Client: What surface does the binder cover on this TetR/AcrR family transcriptional regulator?

Consultant: A hydrophobic helical patch and the neighbouring loops, which carry several acidic side chains. Every structure and outcome here is computed, not measured.

Client: The target sequence is MAQHKDNARETILTAFQNLLIESRGTSASLDEVARRAGVTKGGLLYHFGSRRALEDALVDRLEAVAAEDLERMRTAPGGALAYYLPLSDYIDSPLDRATVAVGFLAHDHERARTLLATLRSRHQELIAADLGDPLLARVALLLGDGLYYEALTTGTVPGDEVAIIDFVDRLRATPPPGAGI

The starting minibinder is GLDKGEWVFSYRAKQVVERAIEKAEKMSKGEATEEERKMFERNKERLEQYLENLKDVEGGEEMLELIEEALDSDDYAEQKKLLEKIKKKLEKVP

The predicted pose of the binder on its target:
Amino acid sequence: MAQHKDNARETILTAFQNLLIESRGTSASLDEVARRAGVTKGGLLYHFGSRRALEDALVDRLEAVAAEDLERMRTAPGGALAYYLPLSDYIDSPLDRATVAVGFLAHDHERARTLLATLRSRHQELIAADLGDPLLARVALLLGDGLYYEALTTGTVPGDEVAIIDFVDRLRATPPPGAGI
Amino acid sequence: GLDKGEWVFSYRAKQVVERAIEKAEKMSKGEATEEERKMFERNKERLEQYLENLKDVEGGEEMLELIEEALDSDDYAEQKKLLEKIKKKLEKVP
């Protein structure tokens, strides 16, 4: 078995991930990945026979880390909403890095695009189960998207996640106008 | 038990302090890129915000003092040690 190769494989995959993030998807040739990983191109090709193999492995990485995160969201003591909104912040976590990197693949990689859409659907389902209101869950999902977009594009440190959670909770607790007494 | 906000901020603080320690190590060795330097500063600010939401839990005020000290320090090795103290205290938070 190639156990000694496992560290090299992960180093190469991480180099590819990091190059996608740093170049915003514009530069991640196999030569650049090999240089960043500190391996020869032949060593890279031993582990990943093509750029597509690297891309598929990166999608596999996101799928794995996201599955663990979805389970934490599902079982979160404060409910899925209270878990979701503060984690819609970019902190350079393994999940953040895999998500952003796979996001740069989505234009030309159908499996990447499908996974990202599936993860959004799973987040919305968990929030809806928490809130008991599918429309409010969609609103909360869109708020999370906005927070993540701001974190990625402006680098600003958001300070209002608790207030947003409280606002959404108040909407759940407040009956619609004209609801009976 | 922690309330729902404290639990989430405890979890997020645990994640971000790990990222900050990794970056502080690279910074202390002169091995960090400019993007990693910017992310390190951002992660320290994030950590401070999360710890503000934990100030009432056991050890919360001490952790906030430690991150404020790290934000004031110009020495990356010192900052790494302060962040490691925060990490140890966070491990005791549910």
């Amino acid at each position: 078995m190639a156990q000694h190769k496992d560290n090299a494989r992960e180093t190469i995959l991480t180099a590819f991930q990091n190059l996608l993030i740093e170049s915003r998807g514009t530069s991640a040739s196999l030569d650049e990945v090999a240089r960043r990983a500190g391996v020869t191109k032949g060593g890279l090709l031993y582990h990943f026979g093509s750029r597509r193999a690297l891309e598929d492995a990166l999608v596999d990485r996101l799928e794995a880390v996201a599955a663990e995160d979805l389970e934490r969201m599902r079982t979160a003591p404060g409910g899925a909403l209270a878990y979701y909104l503060p984690l819609s912040d970019y902190i350079d976590s393994p999940l953040d890095r895999a998500t952003v990197a796979v996001g740069f693949l989505a234009h030309d990689h159908e499996r990447a695009r499908t996974l990202l859409a599936t993860l959004r659907s799973r987040h919305q389902e968990l929030i809806a189960a928490d809130l008991g209101d599918p429309l409010l869950a969609r609103v909360a999902l869109l708020l999370g998207d906005g927070l993540y977009y701001e974190a990625l594009t402006t680098g600003t440190v958001p300070g209002d996640e608790v207030a947003i959670i409280d606002f959404v909770d108040r909407l759940r607790a407040t009956p619609p106008p004209g609801a009976g007494i | 038990g922690l309330d729902k906000g404290e639990w989430v901020f405890s979890y997020r603080a645990k994640q971000v302090v790990e990222r900050a320690i990794e970056k502080a190590e690279k910074m202390s060795k002169g091995e960090a890129t400019e993007e990693e330097r910017k992310m390190f500063e951002r992660n320290k600010e994030r950590l401070e915000q999360y710890l503000e939401n934990l100030k009432d839990v056991e050890g919360g005020e001490e952790m906030l003092e430690l991150i404020e000290e790290a934000l004031d320090s110009d020495d990356y090795a010192e900052q790494k040690k302060l962040l490691e103290k925060i990490k140890k205290k966070l491990e005791k938070v549910p």

Consultant: Binder helix 1 runs over target Y83, P86, L87 and I91, while helix 2 meets D89 and the loop around V157. Edits always name binder residues, and the partners they touch are the target's.

Client: What does Y11R/Q49N do in the first round?

Consultant: Y11 hydrogen-bonds to R72 and rests on Y83 and L87; Q49 grazes the V157 loop. The pair ranks lower. R11 keeps Y83 but puts a positive charge beside R72, probably unfavorably, and N49 has no lasting partner.

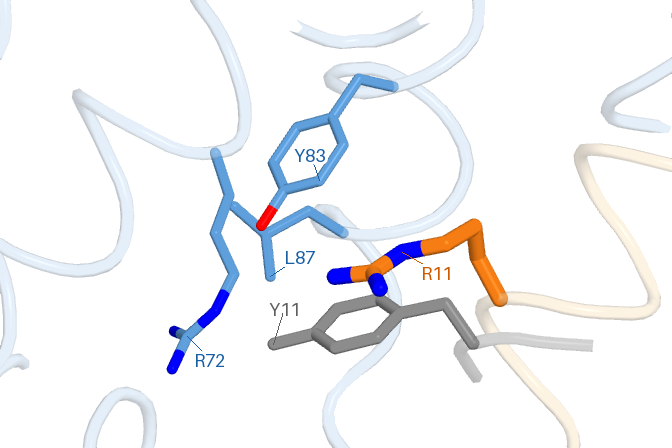
Y11R near target R72, Y83 and L87, with old side chains gray, new ones orange and target residues blue. These views use one predicted model apiece and draw its polar contacts as dashes; the text follows the consensus of the predictions, so the two can differ.

Client: And V8I/R12M?

Consultant: V8 sits on A82 and P86; R12 touches L87 and I91 and hydrogen-bonds to the D89 backbone. This also ranks below the start. I8 shifts from A82 to Y83, and M12, unable to donate that bond, keeps only L87, which may contribute.

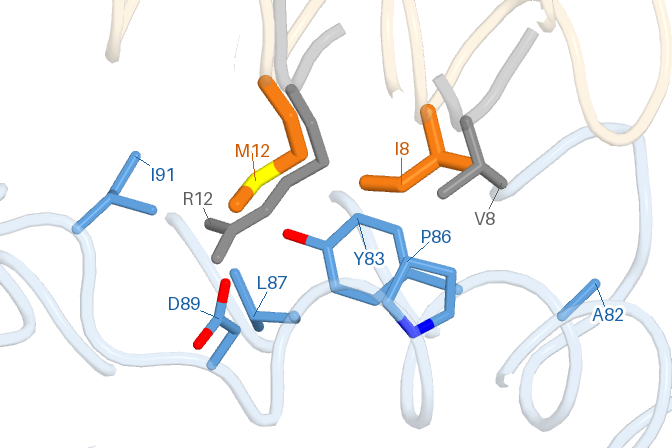
V8I and R12M with target A82, Y83, P86, L87, D89 and I91.

Client: What about Q15N/M39Q?

Consultant: Q15 leans on I91, and M39 on Y90 and D92. The ranking drops. Shorter N15 hardly reaches I91 and polar Q39 loses Y90, suggesting poorer coverage of this loop.

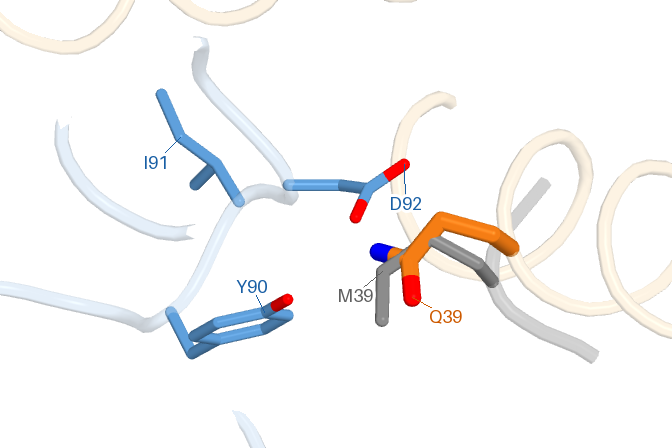
M39Q beside target Y90, I91 and D92.

Client: R12K/K23N?

Consultant: R12 holds L87, I91 and the D89 backbone; K23 forms a salt bridge with D92. The result ranks lower. K12 bonds to the P86 backbone and pairs with D89 and E161, but that apparently fails to offset leaving L87 and I91 and losing the D92 bridge.

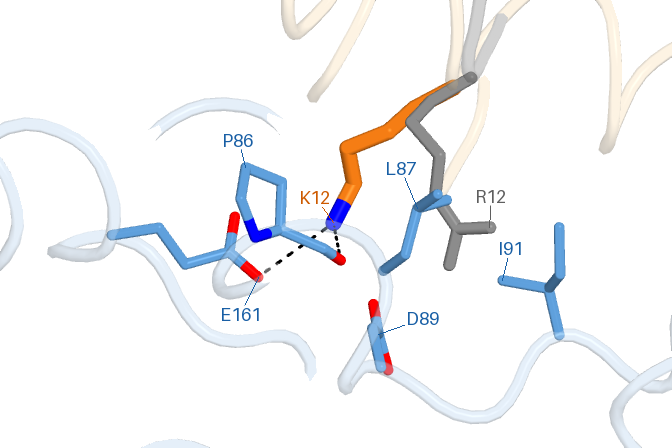
R12K among target P86, L87, D89, I91 and E161.

Client: How does F9Y/Q15E fare?

Consultant: F9 touches V162, and Q15 touches I91. This ranks higher and becomes the best design so far. Y9 spans both P86 and V162, while E15 only brushes I91 and S93. The broader ring contact is a plausible cause, though the edits come together.

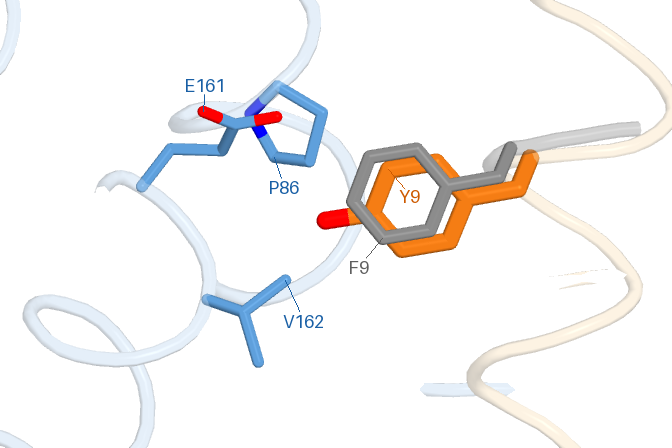
F9Y with target P86, E161 and V162.

Client: From there, Y11E/R12Q?

Consultant: Y11 bonds to R72; R12 touches L87 and I91 and bonds to the P86 and D89 backbones. The ranking is about level, so neither edit is kept. E11 has no steady partner and Q12 retains only L87. The contacts don't explain why so much loss is tolerated.

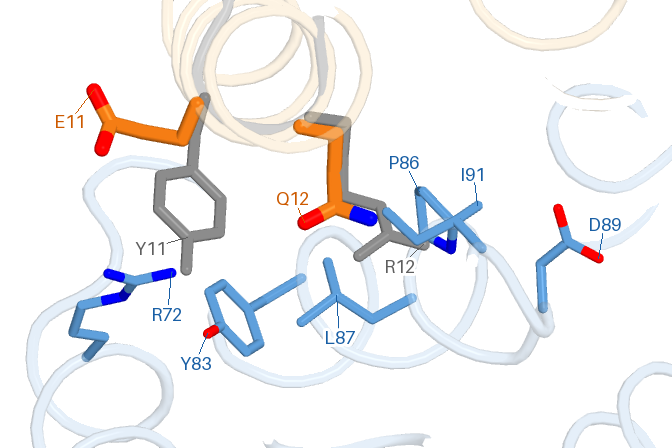
Y11E and R12Q near target R72, Y83, P86, L87, D89 and I91.

Client: Y11W/R42Y?

Consultant: Y11 lies against R72. R42 bridges to D89, touches A151 and bonds to the backbones of Y90, G155 and T156. Again the ranking hardly moves, and both are set aside. W11 stays on R72, while Y42 meets T156 and V157 and hydrogen-bonds to D89, perhaps standing in for the salt bridge.

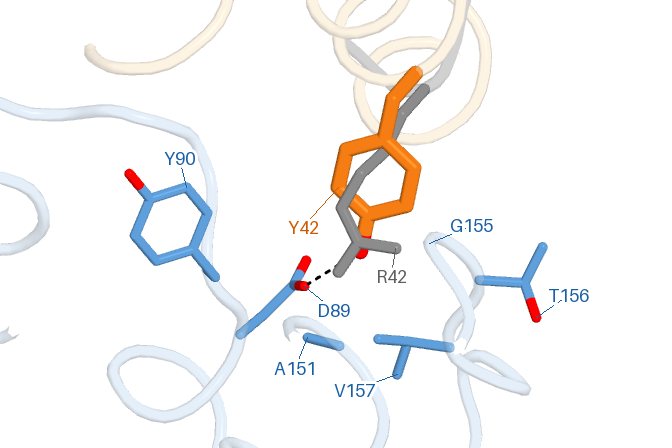
R42Y with target D89, Y90, A151, G155, T156 and V157.

Client: What happens with Y9L/E45W?

Consultant: Y9 covers P86 and V162, and E45 rests on V157. The design ranks far lower. L9 loses P86, and bulky W45 finds nothing beyond V157. Either could be responsible.

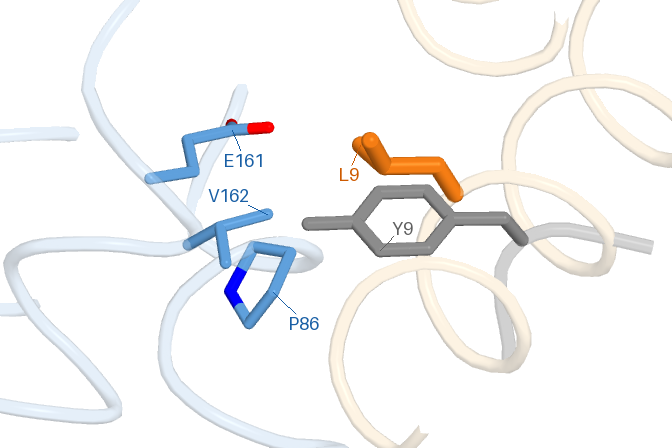
Y9L near target P86, E161 and V162.

Client: And V16I/R42F?

Consultant: V16 contacts I91, while R42 ties D89 to the nearby loop backbones. This falls below the best design so far. I16 keeps I91, but F42 merely skims G155. Lacking tyrosine's hydroxyl, it cannot bond to D89, the likely cost.

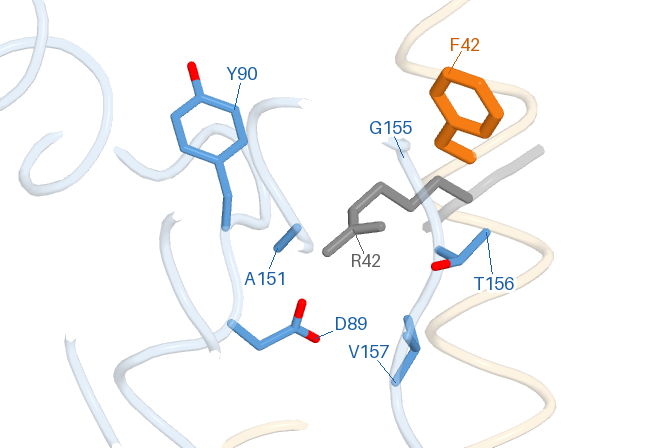
R42F with target D89, Y90, A151, G155, T156 and V157.

Client: Y9H/R42K?

Consultant: Y9 lies across P86 and V162, and R42 has its salt bridge and backbone bonds. The pair ranks lower. H9 scarcely meets V162; K42 touches G155 and V157 but loses D89 and those bonds. Positive charge alone seems insufficient there.

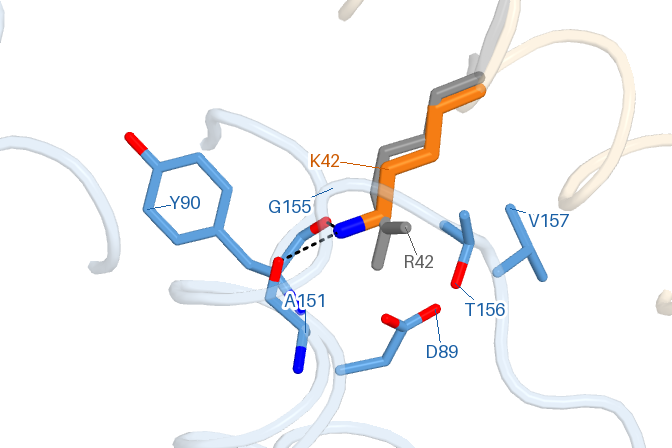
R42K with target D89, Y90, A151, G155, T156 and V157.

Client: How about Y11F/E15D?

Consultant: Y11 bonds to R72, and E15 grazes I91 and S93. Down goes the ranking. F11 moves to Y83 and D15 settles on I91. Losing R72 is an incomplete explanation, since the E11 design loses it too and holds level.

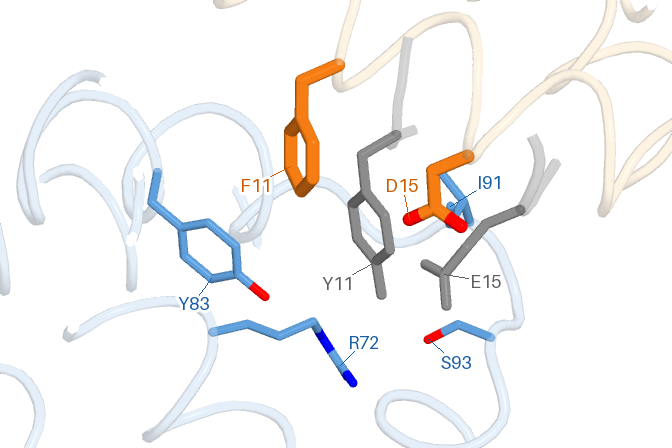
Y11F and E15D near target R72, Y83, I91 and S93.

Client: V16A/R19I/N43F?

Consultant: V16 touches I91, R19 touches D92, and N43 bonds to the I91 backbone. It is roughly a tie, so nothing carries forward. A16 nearly loses I91, I19 meets S93, and F43 lies on I91, possibly making up for the smaller alanine.

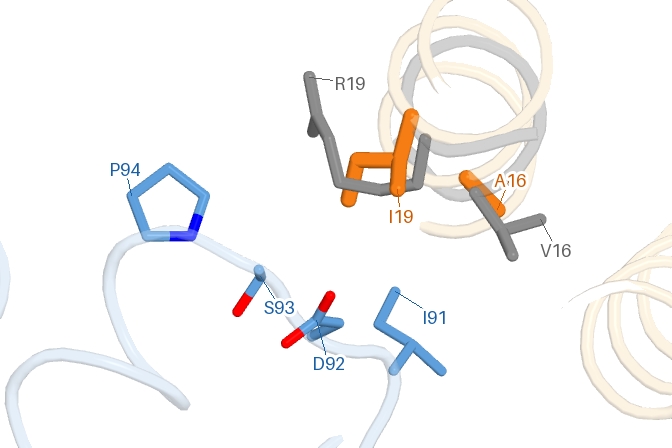
V16A and R19I beside target I91, D92, S93 and P94.

Client: Y9K/R19G?

Consultant: Y9 rests on P86 and V162, and R19 on D92. This ranks lower. K9 trades its hydrophobic contacts for a salt bridge with E161, and G19 has no side chain to offer. Lost packing probably outweighs the new charge pair.

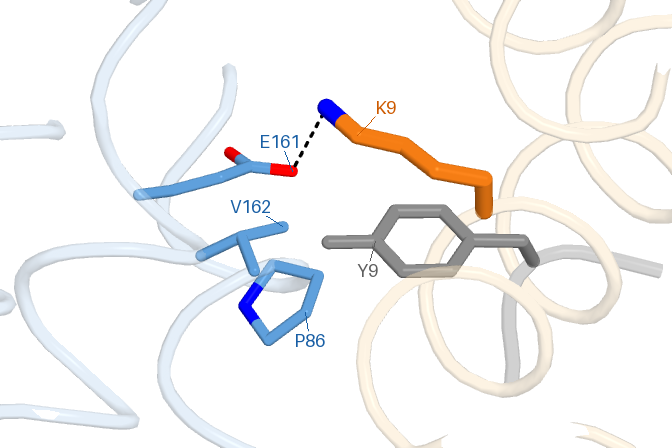
Y9K near target P86, E161 and V162.

Client: What of V16I/N43Q/E45Q?

Consultant: V16 contacts I91, N43 bonds to its backbone, and E45 touches V157. The trio ranks higher, and all three stay. Each keeps its partner, while binder Y9 gains a hydrogen bond to E161. A closer fit or less negative charge near an acidic surface might help, but no edit is isolated.

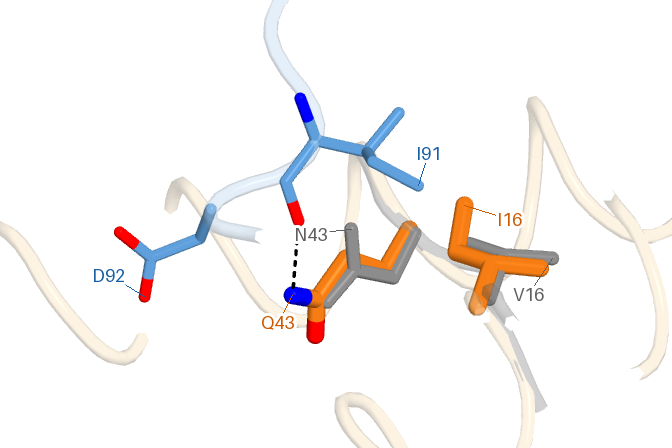
V16I and N43Q beside target I91 and D92.

Client: R19Y/Y50T?

Consultant: R19 now touches D92 and S93; Y50 only brushes P86, D89 and I91. This outranks the best design so far and replaces it. Y19 spreads over I91, S93 and P94, T50 makes no steady contact, and binder V8 and Y11 gain L87. Wider hydrophobic packing is the likeliest reason.

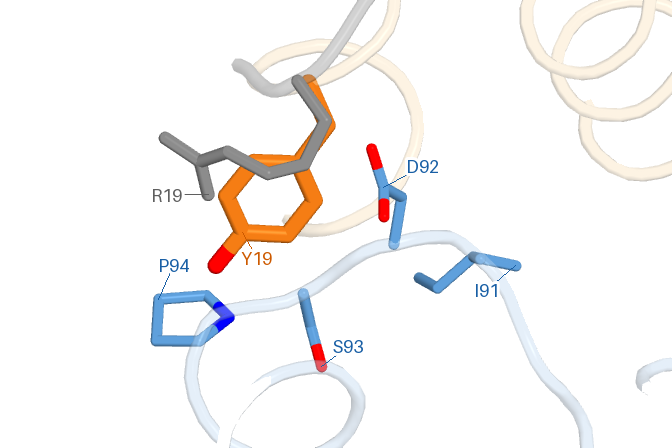
R19Y with target I91, D92, S93 and P94.

Client: And I16M/Q49H?

Consultant: I16 sits on I91, and Q49 bonds to the P158 backbone. The design ranks far lower. M16 keeps I91, and H49 touches P158 and G159 and bonds to E161. However, binder V8 and Y11 lose L87, so helix 1 may be seated less well.

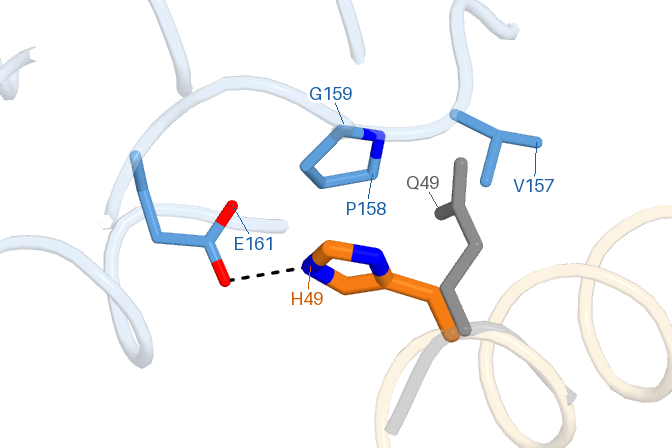
Q49H near target V157, P158, G159 and E161.

Client: Which design is best overall?

Consultant: The one carrying F9Y/Q15E/V16I/R19Y/N43Q/E45Q/Y50T. It ranks far higher than the start, with a confidently predicted interface.

Its sequence is GLDKGEWVYSYRAKEIVEYAIEKAEKMSKGEATEEERKMFERQKQRLEQTLENLKDVEGGEEMLELIEEALDSDDYAEQKKLLEKIKKKLEKVP

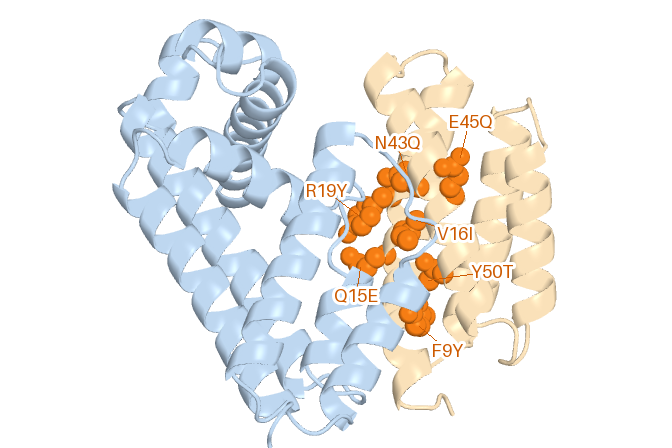
The final complex, with the target pale blue, the binder pale orange and changed side chains as orange spheres.

Client: So what does this target want from a binder?

Consultant: The predictions favor hydrophobic coverage along helix 1: binder W7, V8 and Y11 around target Y83 and L87, tyrosine at 9 against P86, and isoleucine at 16 with tyrosine at 19 around I91. On helix 2, binder R42 and R46 pair with target D89, and glutamines at 43 and 49 bond to loop backbone. Position 42 appears to need a hydrogen bond to D89, from arginine or tyrosine.

They disfavor designs with arginine beside target R72, leucine, histidine or lysine at binder position 9, phenylalanine or lysine at 42, or new polar contacts gained at the expense of packing. Since edits always come in groups, each preference remains an inference.